Engineer: The target is an HD domain-containing protein from Eubacteriales: MERINKIINSQEYIDWLSKINQSEKNRIFCGHSFSHLLDVARIMYLETLTKGYDYSQELVYSAALLHDIGRSIEYSAGADHAREGAVIAKKLLEDAGFSRHEVDEITLAIANHNAKDTSHTLSQLLQFADKKSRNCFLCSAQAQCNWKQQDKNMEVTL
The starting minibinder is: SLIARFNTIINNIMAIAAKDGIVKTKEEFRKYLKGISKDELAKIVKDNDLDDFLKDPEKDVPALYEYIKSLSDEQIDKFWDIQHDPS

Analyst: All structures and binding effects here are computed predictions, not measurements.

Engineer: Is the mutant with T8H and H84L an upgrade or a downgrade?

Analyst: Neither; a predicted sideways move. In the binder's first helix, Thr8 rests against target Ser23, whereas histidine hydrogen-bonds to it and reaches Tyr75 and Ser76. In the fifth helix, Leu84 keeps histidine's contact with target Phe29 but loses the backbone hydrogen bond to Asn146. Gains and losses may cancel.

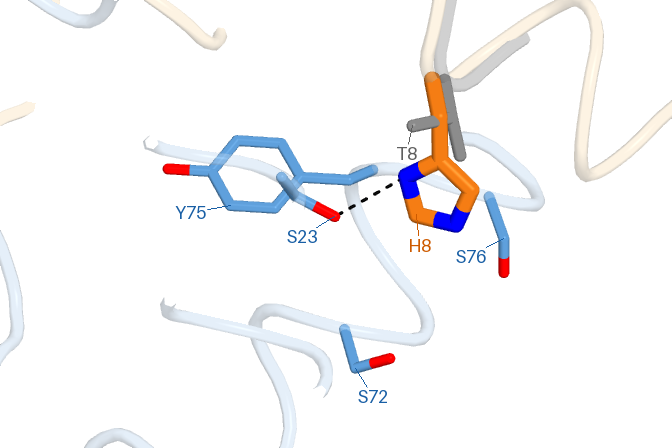
T8H near target Ser23, Tyr75 and Ser76, with the old side chain gray, the new one orange and target residues blue. Each close-up shows one of several predicted models, with close polar atoms joined by dashes; the text goes by what most predictions agree on, which may be fewer bonds.

Engineer: Do N7S, Q83E and S87A weaken or strengthen binding?

Analyst: Neither; predicted binding is steady. Ser7 preserves asparagine's hydrogen bond to the backbone of target Ser76. Glu83 engages target Arg27, Ile28 and Phe29, where glutamine makes little contact, but the terminal Ala87 gives up serine's bonds to target His32 and Asn114.

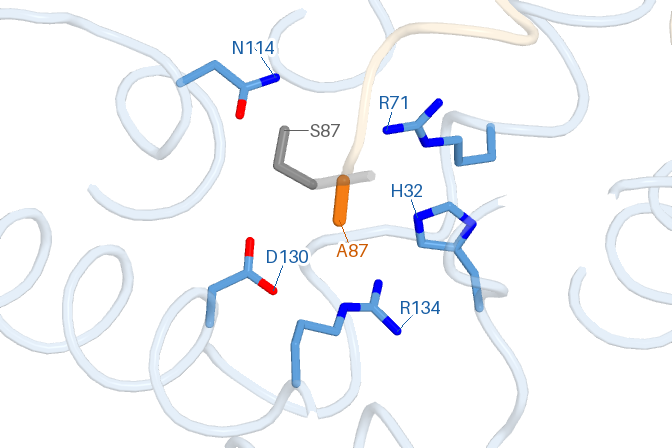
S87A with target His32, Arg71 and Asn114.

Engineer: Do A15V and F53R compromise recognition of the target?

Analyst: Yes, severely, with no reliable binding arrangement predicted. Originally, first-helix Ala15 lies against target Asn26, and loop residue Phe53 against target Gln22. Branched valine may crowd the interface, but arginine could also be responsible.

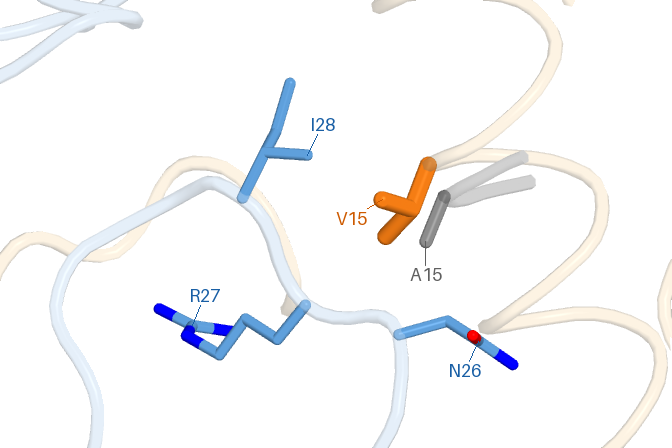
A15V with target Asn26, Arg27 and Ile28.

Engineer: Does the mutant with A4L and N7D bind better than the best design so far?

Analyst: No, it is predicted to be poorer, and its placement is uncertain. Binder Ala4 only grazes target Ser76, while Asn7 bonds to that residue's backbone. Aspartate cannot donate a side-chain hydrogen bond as asparagine and serine can, which might matter, although leucine's effect is inseparable.

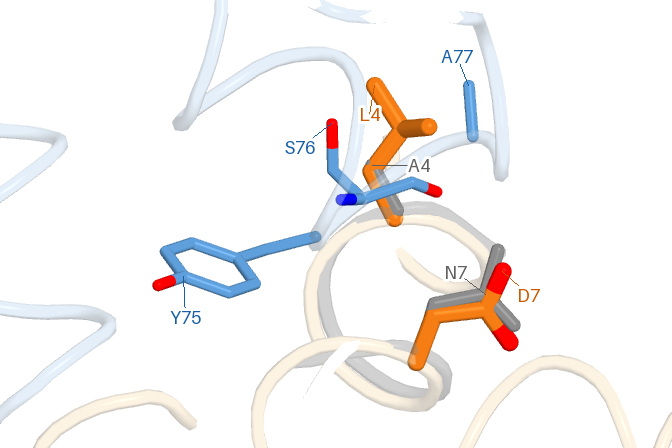
N7D and A4L with target Tyr75, Ser76 and Ala77.

Engineer: Is K19L an upgrade or a downgrade?

Analyst: A large predicted downgrade. Lys19, in the binder's first helix, leans against target Ile28. Leucine would seem a natural partner for that hydrophobic residue, yet the mutant has no dependable bound position. The contacts leave this unexplained.

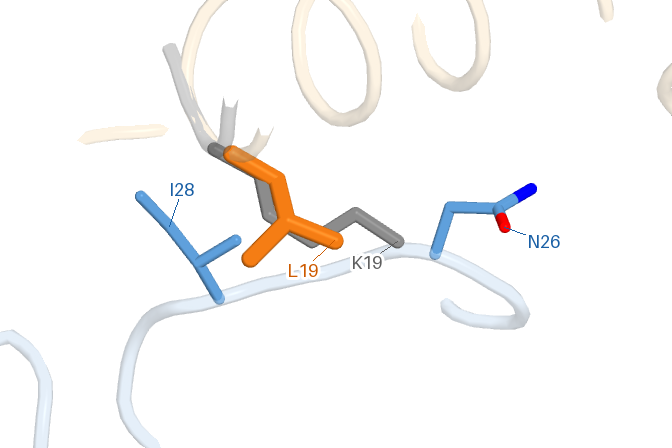
K19L with target Asn26 and Ile28.

Engineer: Do A18M, F53K and D85F weaken or strengthen binding?

Analyst: Neither; computed binding holds steady. Met18 extends the first helix's contact to target Ile28 and Phe29, surfaces that alanine hardly reaches. Meanwhile, Lys53 largely lets go of target Gln22, and Phe85 forfeits the binder tail's salt bridge to target Arg71. The added hydrophobic contact may offset these losses.

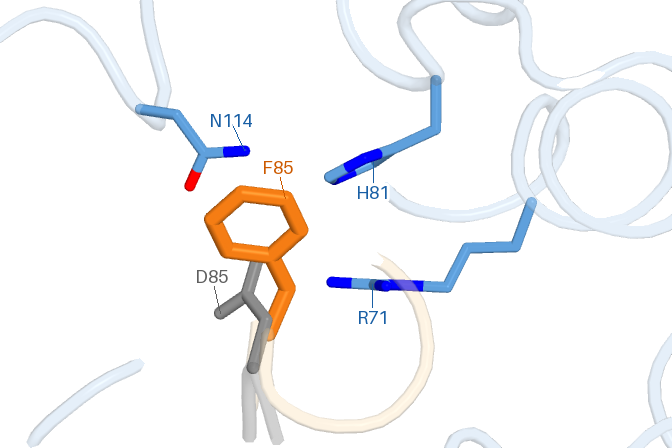
D85F with target Arg71, His81 and Asn114.

Engineer: Does A15K compromise recognition?

Analyst: Yes, predicted recognition suffers badly, and no convincing complex emerges. This lone change replaces the methyl group facing target Asn26 with a long, charged side chain. Together with the valine mutant, it suggests that binder position 15 has little spare room.

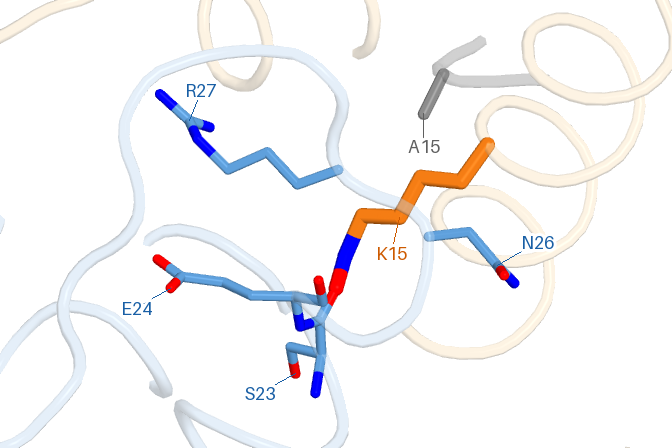
A15K with target Ser23, Glu24, Asn26 and Arg27.

Engineer: Does combining A4E, N11H and D52E give a better binder?

Analyst: Yes, it is predicted to be better and becomes the best design so far. Glu4 makes fuller contact with target Ser76 than alanine does. His11 retains asparagine's hydrogen bond to the backbone of target Tyr75 and also lies against that residue. In a binder loop, Asp52 has no lasting partner, but the longer glutamate forms a salt bridge with target Lys25. Any of these could contribute, and all carry forward.

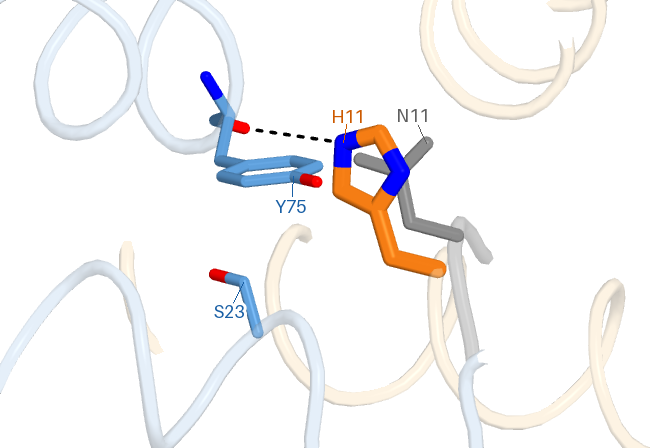
N11H with target Ser23 and Tyr75.

Engineer: Are A18P and E52R an upgrade or a downgrade?

Analyst: A predicted downgrade. Arg52 replaces the salt bridge with a positive charge close to target Lys25. Pro18, like alanine, only brushes target Ile28, and may distort the first helix; binder Asn12 also loses its bond to the backbone of target Asn26. Repulsion and distortion are both plausible causes.

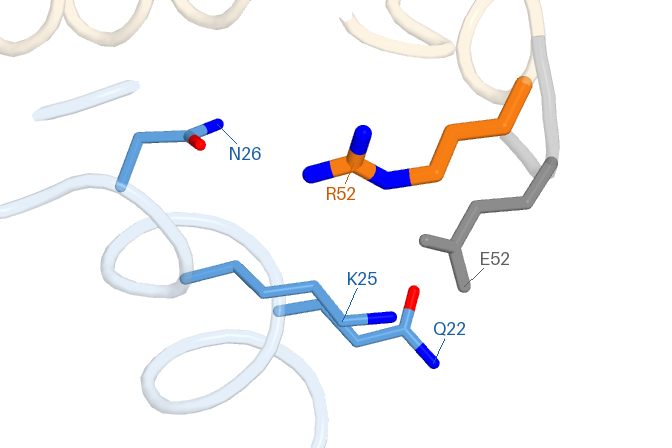
E52R with target Gln22, Lys25 and Asn26.

Engineer: Do E4H, A15S and E52V weaken or strengthen binding?

Analyst: They weaken it, according to the prediction. His4 still meets target Ser76, and the small Ser15 still fits against target Asn26. Val52, however, cannot pair with target Lys25, and neighboring binder Phe53 loses that lysine too. The missing salt bridge is a likely cause, though it is not tested alone.

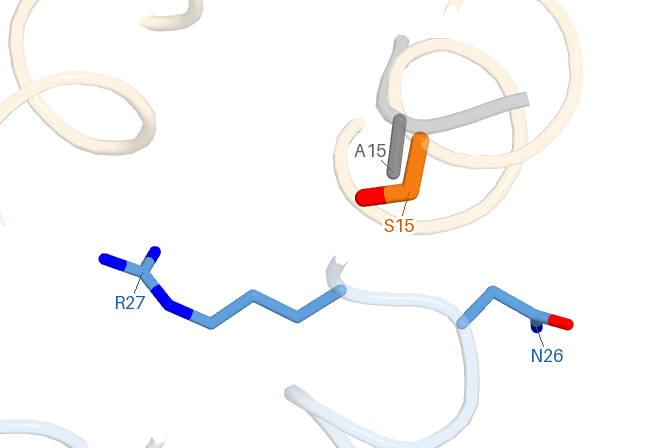
A15S with target Asn26 and Arg27.

Engineer: Does K78V compromise recognition?

Analyst: No, predicted recognition is essentially unaffected. In this comparison, both lysine and valine in the binder's fifth helix merely skim target Gly78, so there seems little to lose. Lysine stays.

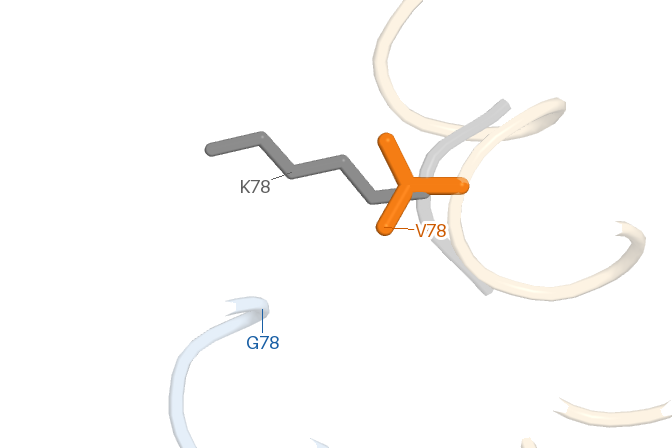
K78V with target Gly78.

Engineer: Does I16T make a better binder?

Analyst: No, a poorer one is predicted. First-helix Ile16 sits against target Asn26, while the smaller, more polar threonine scarcely reaches it. Binder Phe53 also slips away from target Lys25. Isoleucine's bulk probably helps support this patch, even though its partner is polar.

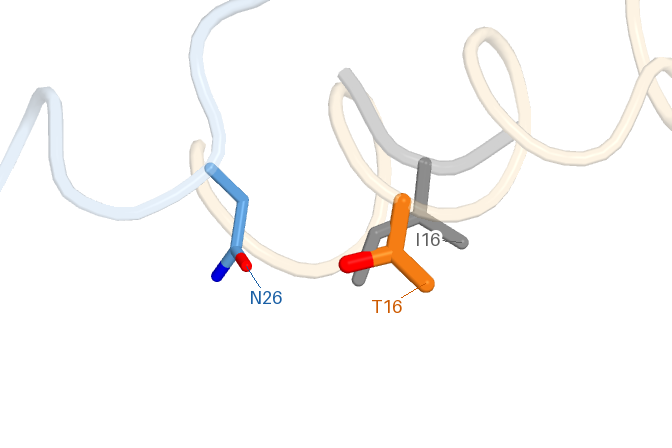
I16T with target Asn26.

Engineer: Are T8V and K19G an upgrade or a downgrade?

Analyst: A predicted upgrade, and both enter the best design so far. Thr8 touches target Gln22 at this stage; valine, similar in shape but nonpolar, nestles among Ser23, Tyr75 and Ser76. Binder Asn12 moves its hydrogen bond from the backbone of target Gln22 to that of Ser23. Gly19 nearly abandons target Ile28, so lysine's contact appears dispensable here, and its loss alone may not explain the leucine result. Valine's fit is a plausible benefit, but neither change is isolated.

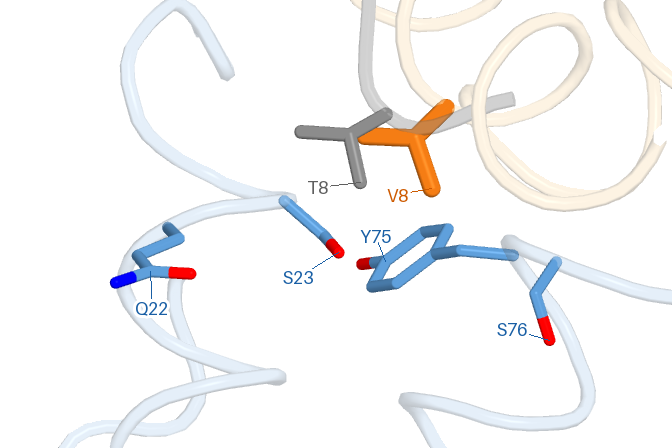
T8V with target Gln22, Ser23, Tyr75 and Ser76.

Engineer: Does A18L weaken or strengthen binding?

Analyst: It strengthens predicted binding, giving a new best design so far. Leucine settles against target Ile28, which alanine only grazes. It suits both a helix and a hydrophobic partner, which probably explains the gain. Binder Gln83 also gains contact with target Phe29, although binder His84 loses its backbone bond to target Asn146 and binder Asp85 approaches the like-charged target Glu74.

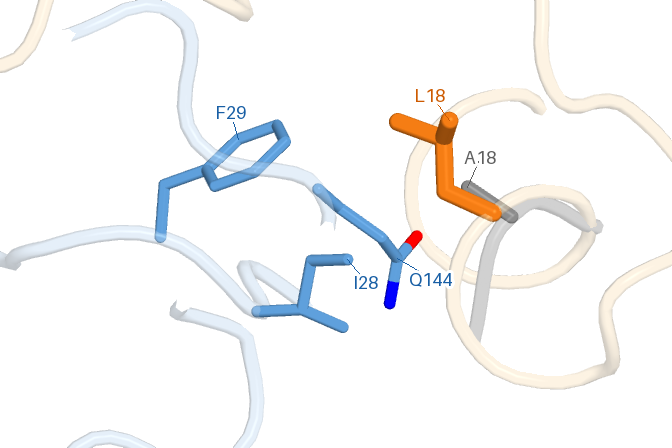
A18L with target Ile28, Phe29 and Gln144.

Engineer: Do D60E, A63E and E74K compromise recognition?

Analyst: No, computed recognition is about the same. These positions lie in the binder's fourth and fifth helices and make no persistent target contact before or after. The changes are not kept.

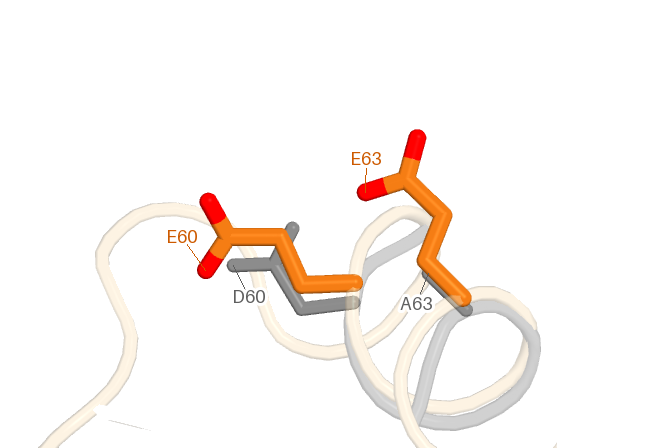
D60E and A63E, with no target residue close enough to draw.

Engineer: Does Y32F make a better binder?

Analyst: No, the two are predicted to be on par. Removing this hydroxyl in the binder's second helix alters a residue that stays clear of the target in either form, so tyrosine remains.

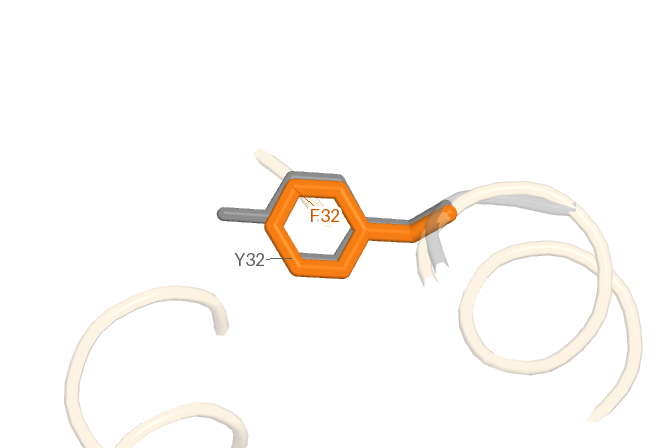
Y32F, with no target residue near enough to show.

Engineer: Which design is best overall?

Analyst: The one carrying A4E, T8V, N11H, A18L, K19G and D52E, with a confidently modelled interface and far better predicted binding than the start. Its sequence is: SLIERFNVIIHNIMAIALGDGIVKTKEEFRKYLKGISKDELAKIVKDNDLDEFLKDPEKDVPALYEYIKSLSDEQIDKFWDIQHDPS

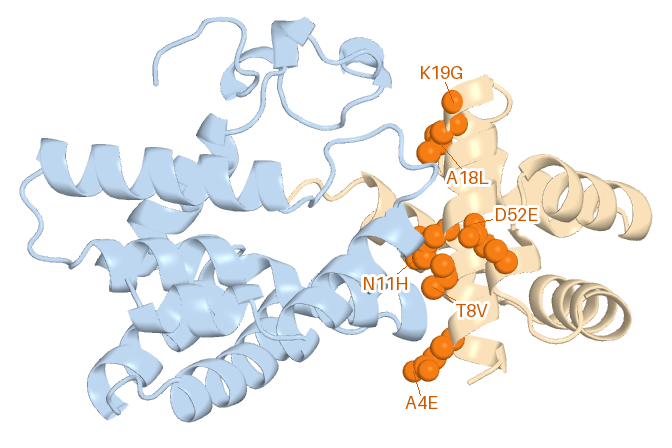
The final complex, with the target pale blue, the binder pale orange and side chains differing from the start as orange spheres.

Engineer: What does this target want from a binder?

Analyst: The predictions favor a closely fitting first helix. Binder Glu4, Asn7, Val8 and His11 cover target Ser23, Tyr75 and Ser76, apparently suiting a hydrogen-bond donor at 7, a compact nonpolar residue at 8 and a ring at 11. Around target Asn26, they favor hydrogen-bonding Asn12, small Ala15 and bulky Ile16, with hydrophobic Leu18 against target Ile28. The clearest single-change evidence concerns positions 15, 16 and 18, along with the failure of leucine at 19.

Beyond that helix, they favor glutamate at binder position 52, opposite target Lys25. Binder residues 82 to 87 form another contact patch, including Asp85's salt bridge to target Arg71, though this stretch tolerates several substitutions in combination.

The predictions argue against bulk at 15, threonine at 16 and leucine at 19. Less certainly, they disfavor aspartate at 7, proline at 18 and losing the negative charge at 52. The changes tried away from the interface offer no predicted gain.